The binder covered a surface of the ribonuclease P protein component from Arachidicoccus soli where a sheet and its neighboring helices and loops displayed aromatic side chains among many lysines and arginines. Every effect on binding described here came from a model's assessment of a predicted interface, so neither structures nor outcomes were measured.

Target sequence: MSVMSQKNTYPRGEKLKSRKAINNLFLERKSFLVSPVRVYYSIRPADIGNVQAGFGSTKKYFKHAVKRNLIKRRMREAYRTQKQDLLAWAMTEHQQIDLFFLYGDNQIIDFAEIQSKIFTTLQKLIHQFDKQQKS

Starting minibinder, 79 residues: DQEDMDIMFALAFLDVARENGGLSTYLRLMRKMEAGEMTIDEAAEILAKYAPEFTPEEVRRAVKIGLEEIDVDFDGADQ

Here is the predicted structure of the unmutated complex.
């Protein structure tokens, strides 16, 4: 028999399931820092594996949009030119990986340094995900 | 860290909205709000349909964080 006949608890039960689902998404994201870039990431099974990445800077560190856009553009370009190993891993392992790179310093480092930090971040992700799949 | 929790909350909203096909709308509405052409309440009302698991207050909170605390962009989304 379906529990849809429950009268007073039905909307609360739906809200609680929705709340728990939202909390699980919130808690499933993990992060680590490769200073000054922090990556927030999650991974889940998917029929077609992929990697999606977002980039951010906070108005707390950069009041002017020109500087925020510069940092985001540098991180995006560094990611775009170096993402191929992670993308190939995600496609082979049928995983959806969602990334968000957040710049957390008030000094803008040059592109070569951003490129190095993004590379390190991506390699750490591949190693971590590969270990989890083999465990 | 309340800042980390706020960022993770906004990203959880964005994850749900993106999965429901709302990413391009989200980015467009962020630009409109920065230009003063739309309020947070108006944007949240539009974006709520992409995140039905979120209450209206939660959608407004996530939109406000996205507008006021972080400046978000995505690979390939600026087209």
């Amino acid at each position: 028999m379906s529990v849809m006949s429950q009268k007073n608890t039905y909307p609360r039960g739906e809200k609680l399931k929705s709340r728990k689902a939202i909390n699980n998404l919130f808690l499933e994201r993990k992060s680590f820092l490769v200073s000054p870039v922090r990556v927030y990431y999650s991974i889940r099974p998917a029929d077609i594996g992929n990697v999606q990445a977002g980039f951010g800077s906070t108005k707390k560190y950069f009041k002017h949009a020109v500087k925020r856009n510069l940092i985001k553009r540098r991180m995006r370009e560094a990611y775009r030119t170096q993402k191929q190993d992670l993308l190939a891993w995600a496609m082979t392992e049928h995983q959806q990986i969602d990334l968000f790179f957040l710049y957390g310093d008030n000094q803008i480092i040059d592109f070569a340094e951003i490129q190095s930090k993004i590379f390190t971040t991506l390699q750490k992700l591949i190693h971590q995900f590969d270990k989890q799949q083999k465990s | 860290d309340q800042e980390d929790m706020d960022i993770m909350f906004a990203l959880a909203f964005l994850d749900v909205a993106r999965e429901n096909g709302g990413l391009s709308t989200y980015l467009r509405l962020m630009r409109k709000m920065e230009a003063g052409e739309m309020t947070i309440d108006e944007a949240a009302e539009i974006l709520a349909k992409y995140a039905p698991e979120f209450t209206p207050e939660e959608v407004r909170r996530a939109v406000k964080i996205g507008l006021e605390e972080i400046d978000v962009d995505f690979d390939g989304a600026d087209q």

Each variant was made by editing the incumbent, the best binder up to that point, and was compared with it.

The first variant combined p.Glu3Asp and p.Phe74Leu. Glu3, in the binder's first helix, had formed a salt bridge with target Lys60, while Phe74, in its tail, had rested on target Ala53 and Gly54. The variant scored below the starting design. Asp3 found no stable partner, Leu74 only grazed the strand, and the binder shifted, losing contacts with target Tyr40. Both replacements were smaller and may have lacked reach, though their effects could not be separated.

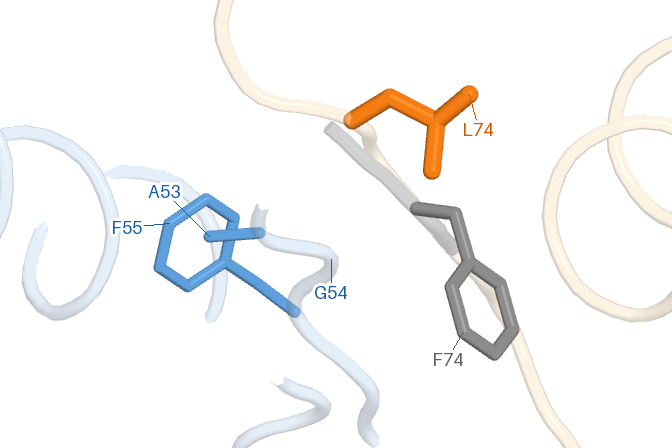
The p.Phe74Leu edit is shown beside target Ala53, Gly54 and Phe55, with the old side chain gray, the new one orange and target residues blue. Throughout, dashed lines are the polar contacts of just the one model drawn; the text goes by what most predictions agree on, which may be fewer bonds.

The edit p.Leu11Ile altered a first-helix residue that lay against target Arg29, Tyr40 and Phe100. The score was essentially unchanged, and Leu11 stayed. Isoleucine kept the same partners, suggesting that either aliphatic shape suited this patch.

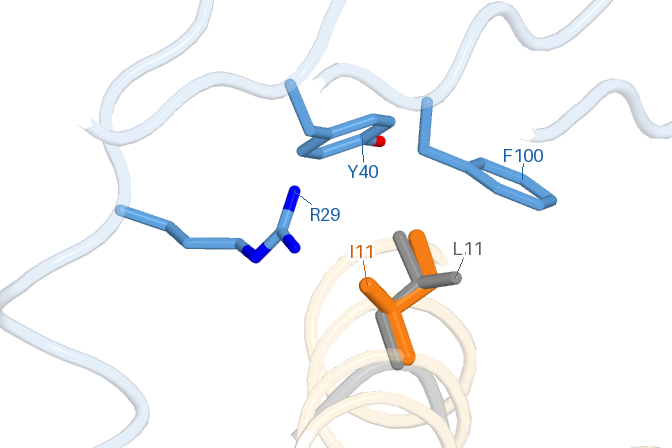
The p.Leu11Ile edit is shown with target Arg29, Tyr40 and Phe100.

The same leucine was changed by p.Leu11Phe, together with p.Val16Ile, farther along the helix, where valine had touched target Leu25. The pair was disfavored by the calculation. Phe11 retained target Tyr40 and Phe100 but lost Arg29, Ile16 made no lasting contact, and the binder moved. The ring may have been too bulky, but this variant did not isolate it.

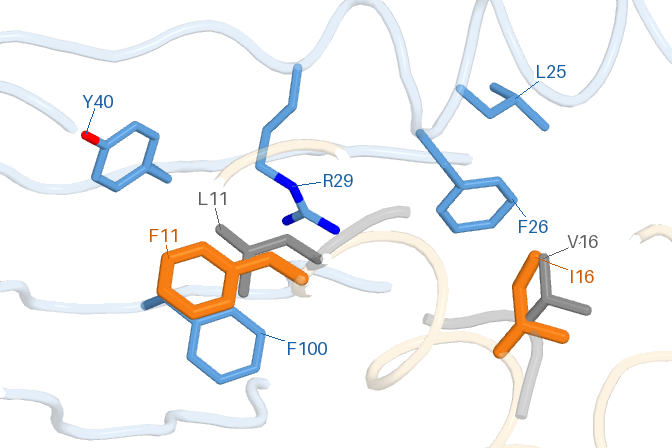
The p.Leu11Phe and p.Val16Ile edits are shown with target Leu25, Phe26, Arg29, Tyr40 and Phe100.

In the binder's fourth helix, p.Leu67Tyr replaced a residue with a backbone hydrogen bond to target Lys59. This variant scored above the incumbent and took its place. Tyr67 kept that bond, while in the tail Asp73 settled against target Lys72 and Asp75 against target Arg76, as other tail contacts lapsed. The tyrosine gained no contact of its own, so the reason remained unclear.

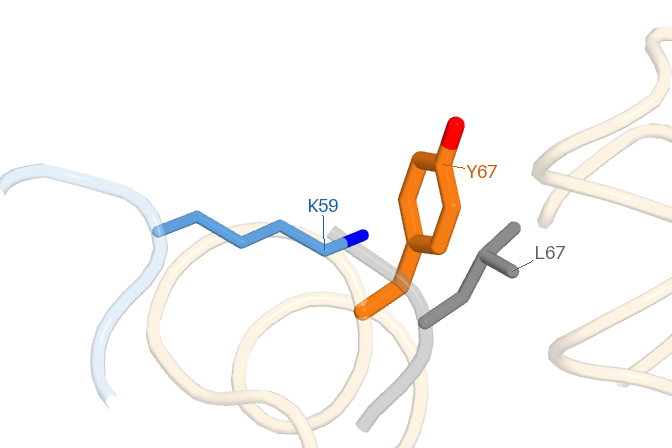
The p.Leu67Tyr edit is shown next to target Lys59.

Next, p.Met8Tyr changed a first-helix methionine that now lay across target Arg29, Lys30 and Tyr40. The edit was expected to hurt binding and was dropped. Tyr8 touched target Phe26, Arg29 and Tyr40 and hydrogen-bonded to Ser31, but the binder shifted and its Glu34 lost salt bridges to target Lys59 and Arg68. A rigid ring probably fitted less easily than flexible methionine, so a new local bond came at a cost elsewhere.

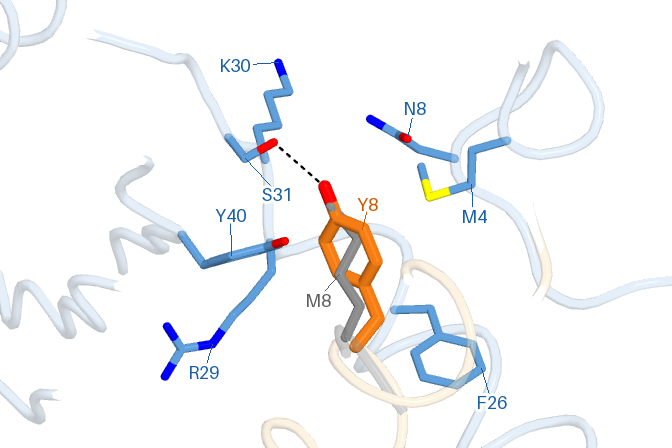
The p.Met8Tyr edit is shown with target Phe26, Arg29, Lys30, Ser31 and Tyr40.

Another variant paired p.Met8Ile, at that same site, with p.Glu34Tyr, which replaced the second-helix acid bridging target Lys59 and Arg68. It was far inferior by the score. Ile8 reached only target Phe26, Tyr34 had no steady partner, and the displaced binder lost the contacts of Asp4 and Ile7 with target Tyr40. Either the shorter, branched side chain or the missing charge could have been responsible.

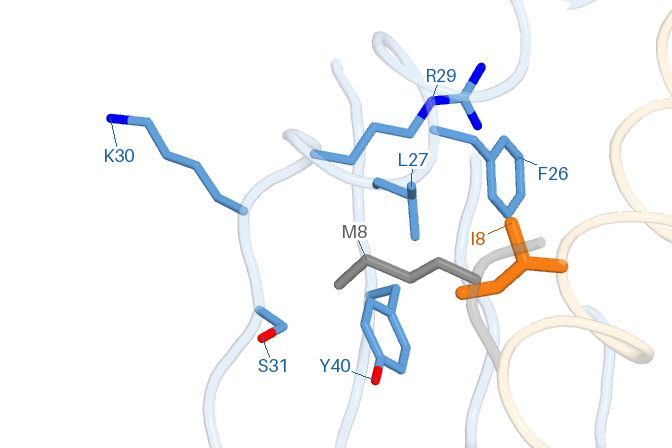
The p.Met8Ile edit is shown with target Phe26, Arg29, Lys30 and Tyr40.

The edit p.Val16Ile was then made alone, with the incumbent's valine resting on target Phe26. It scored about level and was not retained. Ile16 leaned on target Leu25 instead, exchanging one hydrophobic neighbor for another. This tolerance pointed toward Phe11 as the earlier pair's problem, although the incumbent had since changed.

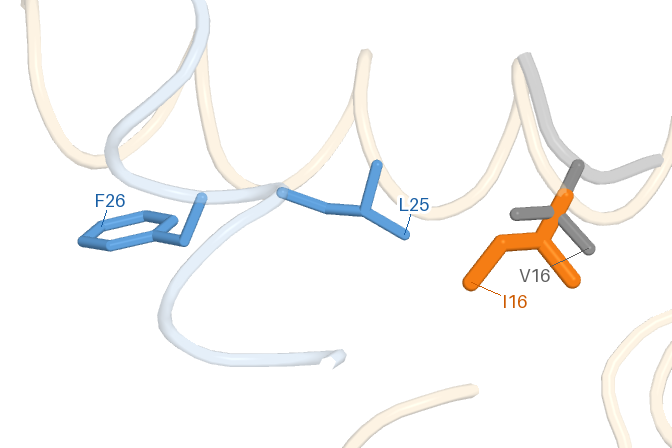
The p.Val16Ile edit is shown with target Leu25 and Phe26.

With p.Val16Thr, the valine beside target Phe26 gave way to a polar residue of similar shape. The variant was less likely to bind, by the model. Thr16 held no stable contact, and binder Met8, Leu11 and Glu34 lost touch with target Lys30, Arg29 and Lys59, respectively. Since valine and isoleucine had both served, the position apparently needed nonpolar character more than an exact size.

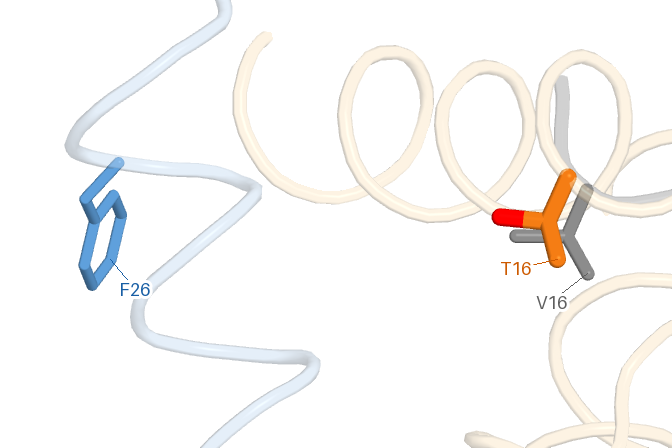
The p.Val16Thr edit is shown beside target Phe26.

At the end of the fourth helix, p.Ile70Met replaced a residue nestled against target Phe100 and Leu102. The calculation favored it, and it joined Tyr67 in the incumbent. Met70 kept the Phe100 contact and formed a backbone-to-backbone hydrogen bond with target Ser57. Binder Ile7 now reached target Phe100 and Leu102, and the Tyr67 ring lay against target Lys59. An unbranched, flexible side chain plausibly let both helices settle more closely.

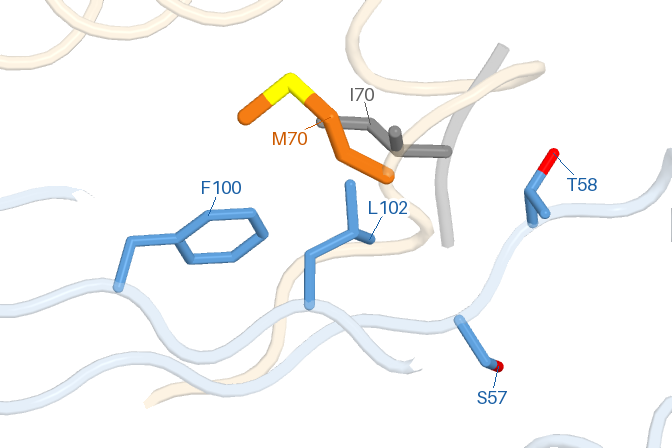
The p.Ile70Met edit is shown with target Ser57, Thr58, Phe100 and Leu102.

The edits p.Asp4Asn and p.Glu68Tyr came together. Binder Asp4 had lain against target Arg38 and Tyr40, with a salt bridge to the former and a hydrogen bond to the latter, while binder Glu68 had made backbone hydrogen bonds with target Thr58 and Lys59. The variant was superior by the score, and both edits were carried forward. Asn4 kept everything but the salt bridge, Tyr68 preserved the backbone bonds, and binder Ala12 gained contact with target Phe26. These contacts did not explain why removing acids near a basic surface helped, and neither edit could be credited alone.

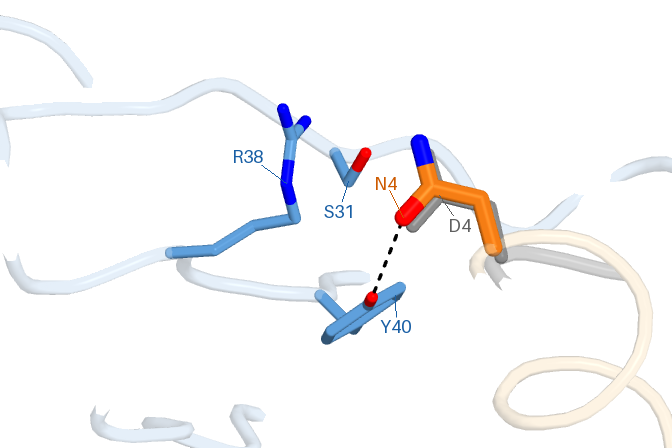
The p.Asp4Asn edit is shown with target Ser31, Arg38 and Tyr40.

A charge reversal, p.Glu69Lys, involved a fourth-helix residue that only brushed target Ser57, Thr58 and Leu102. It made no clear difference to the score and was left out. Lys69 stayed equally marginal, probably too loosely engaged for its charge to matter.

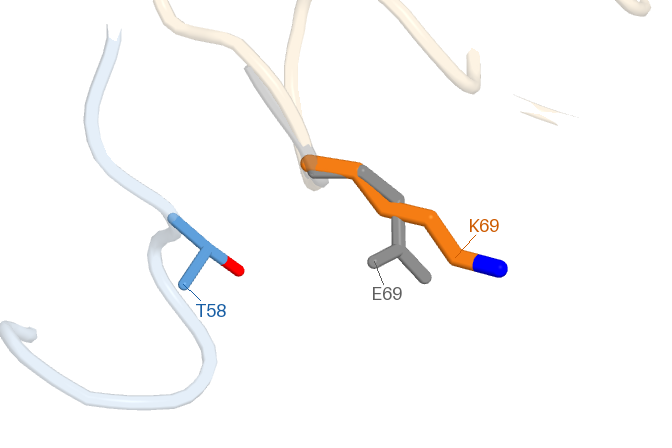
The p.Glu69Lys edit is shown near target Thr58.

In the tail, p.Asp75Pro replaced a residue by then only glancing off target Ala53, Phe55, Arg76 and Arg80. The variant scored on a par with the incumbent, which remained. Pro75 rested on target Phe55 and Arg76, and binder Asp71 gained a salt bridge to target Lys59. Added contacts thus did not guarantee better predicted binding.

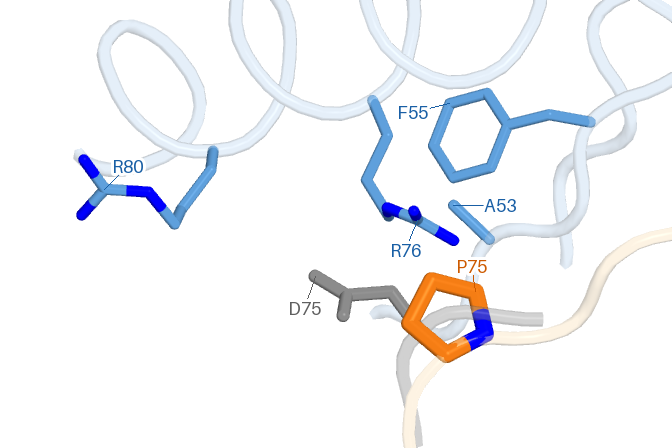
The p.Asp75Pro edit is shown with target Ala53, Phe55, Arg76 and Arg80.

The next variant carried p.Phe54Tyr and p.Met70Phe. Phe54, in a binder loop, had touched target Ile22, and Met70 had engaged target Ser57 and Phe100. It scored far below the incumbent. Tyr54 lost its partner, and Phe70 kept Phe100 but ceded the Ser57 backbone bond to binder Asp71. Binder Ile7 lost target Phe100, and Tyr67 no longer lay on target Lys59. Crowding by the new ring at position 70 was plausible, as was a poorly placed hydroxyl at 54.

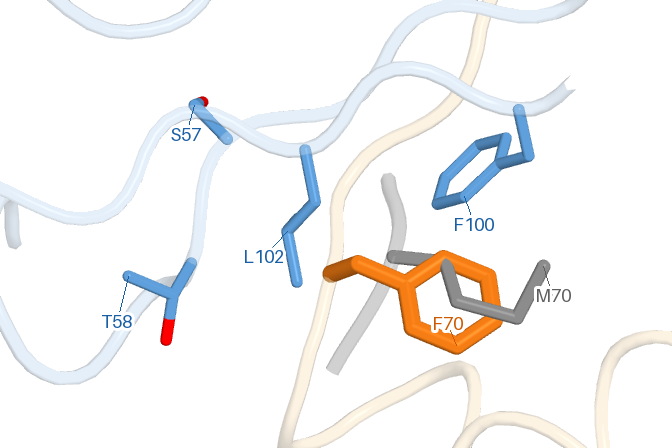
The p.Met70Phe edit is shown with target Ser57, Thr58, Phe100 and Leu102.

The edit p.Met70Phe was also combined with p.Asp15Ser, which replaced a first-helix residue salt-bridged to target Arg29. This variant was much less likely to bind, by the model. Ser15 offered Arg29 only a hydrogen bond. The bond to target Ser57 again passed from binder position 70 to Asp71, and binder Ile7 lost both target Phe100 and Leu102. The recurring pattern cast suspicion on Phe70, although it was never tested alone and the lost salt bridge may have contributed.

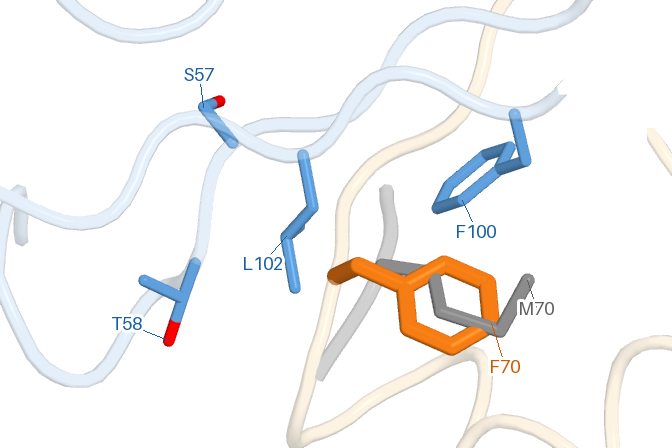
The p.Met70Phe edit is shown again amid target Ser57, Thr58, Phe100 and Leu102.

Two acids were neutralized by p.Glu69Gln and p.Asp78Ser, the first skimming target Ser57, Thr58 and Leu102, the second in the tail without a regular partner. The score hardly moved, and neither edit was kept. Both replacements remained as detached as before, suggesting that these charges contributed little.

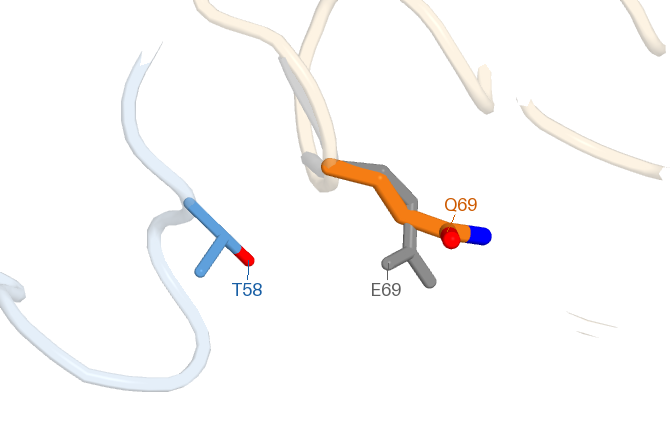
The p.Glu69Gln edit is shown near target Thr58.

The edit p.Glu57Ala shortened a fourth-helix residue with no steady target contact. The calculation was indifferent, and Glu57 stayed. Alanine likewise touched nothing on the target, consistent with a position outside the interface.

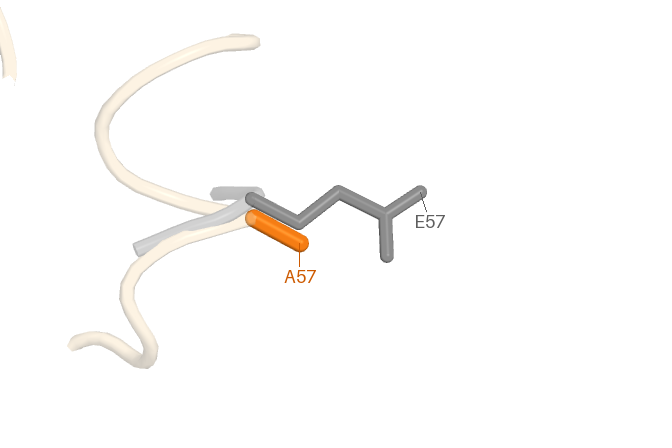
The p.Glu57Ala edit is shown with no target residue close enough to draw.

With p.Tyr67Ala, the binder gave up the ring that lay along target Lys59, at a position also bonded to that residue through the backbone. The edit was expected to hurt binding severely. Ala67 scarcely reached Lys59, and the neighboring binder Tyr68 moved into contact with it without making up the loss. Tyrosine had outscored leucine and now alanine, suggesting that a large side chain helped seat this helix against the target loop.

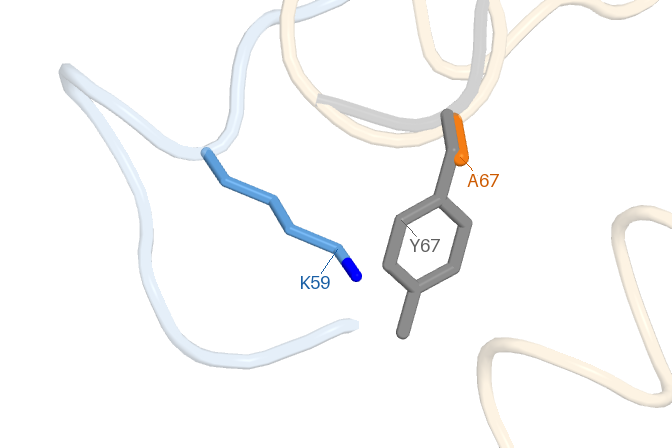
The p.Tyr67Ala edit is shown next to target Lys59.

The best design overall carried p.Asp4Asn, p.Leu67Tyr, p.Glu68Tyr and p.Ile70Met. It scored far above the start, and its interface was predicted with confidence.

Final sequence: DQENMDIMFALAFLDVARENGGLSTYLRLMRKMEAGEMTIDEAAEILAKYAPEFTPEEVRRAVKIGYYEMDVDFDGADQ

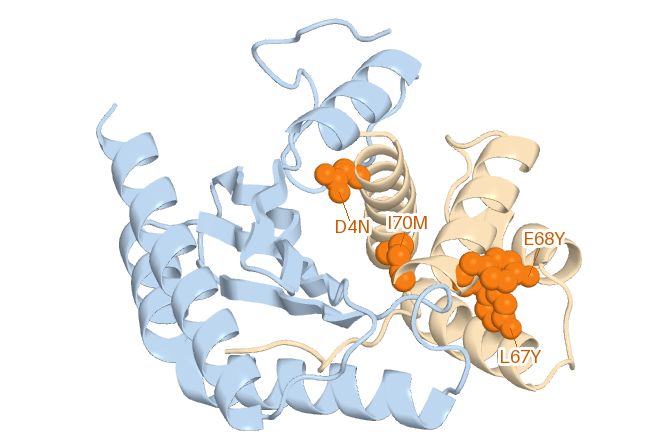
The whole final complex is shown with the target pale blue, the binder pale orange and the side chains that differ from the start as orange spheres.

For this target, the predictions favored a largely nonpolar binder helix over target Phe26, Tyr40 and Phe100, with Ile7, a flexible Met8, leucine or isoleucine at 11, and valine or isoleucine at 16. Against the target loop from Ser57 to Lys59, they favored binder Tyr67 and Met70, with Tyr68 and Asn4 supported only as a pair. The best-scoring design also kept Phe54 on target Ile22, Phe74 on target Ala53 and Gly54, and acids at binder positions 3, 15, 34, 71 and 73 facing basic side chains, though none of these was tested singly. Binder positions 57, 69, 75 and 78 tolerated the changes tried. The predictions argued against tyrosine at binder position 8, threonine at 16 and alanine at 67 and, less certainly because other edits came with them, against phenylalanine at 11 or 70 and isoleucine at 8.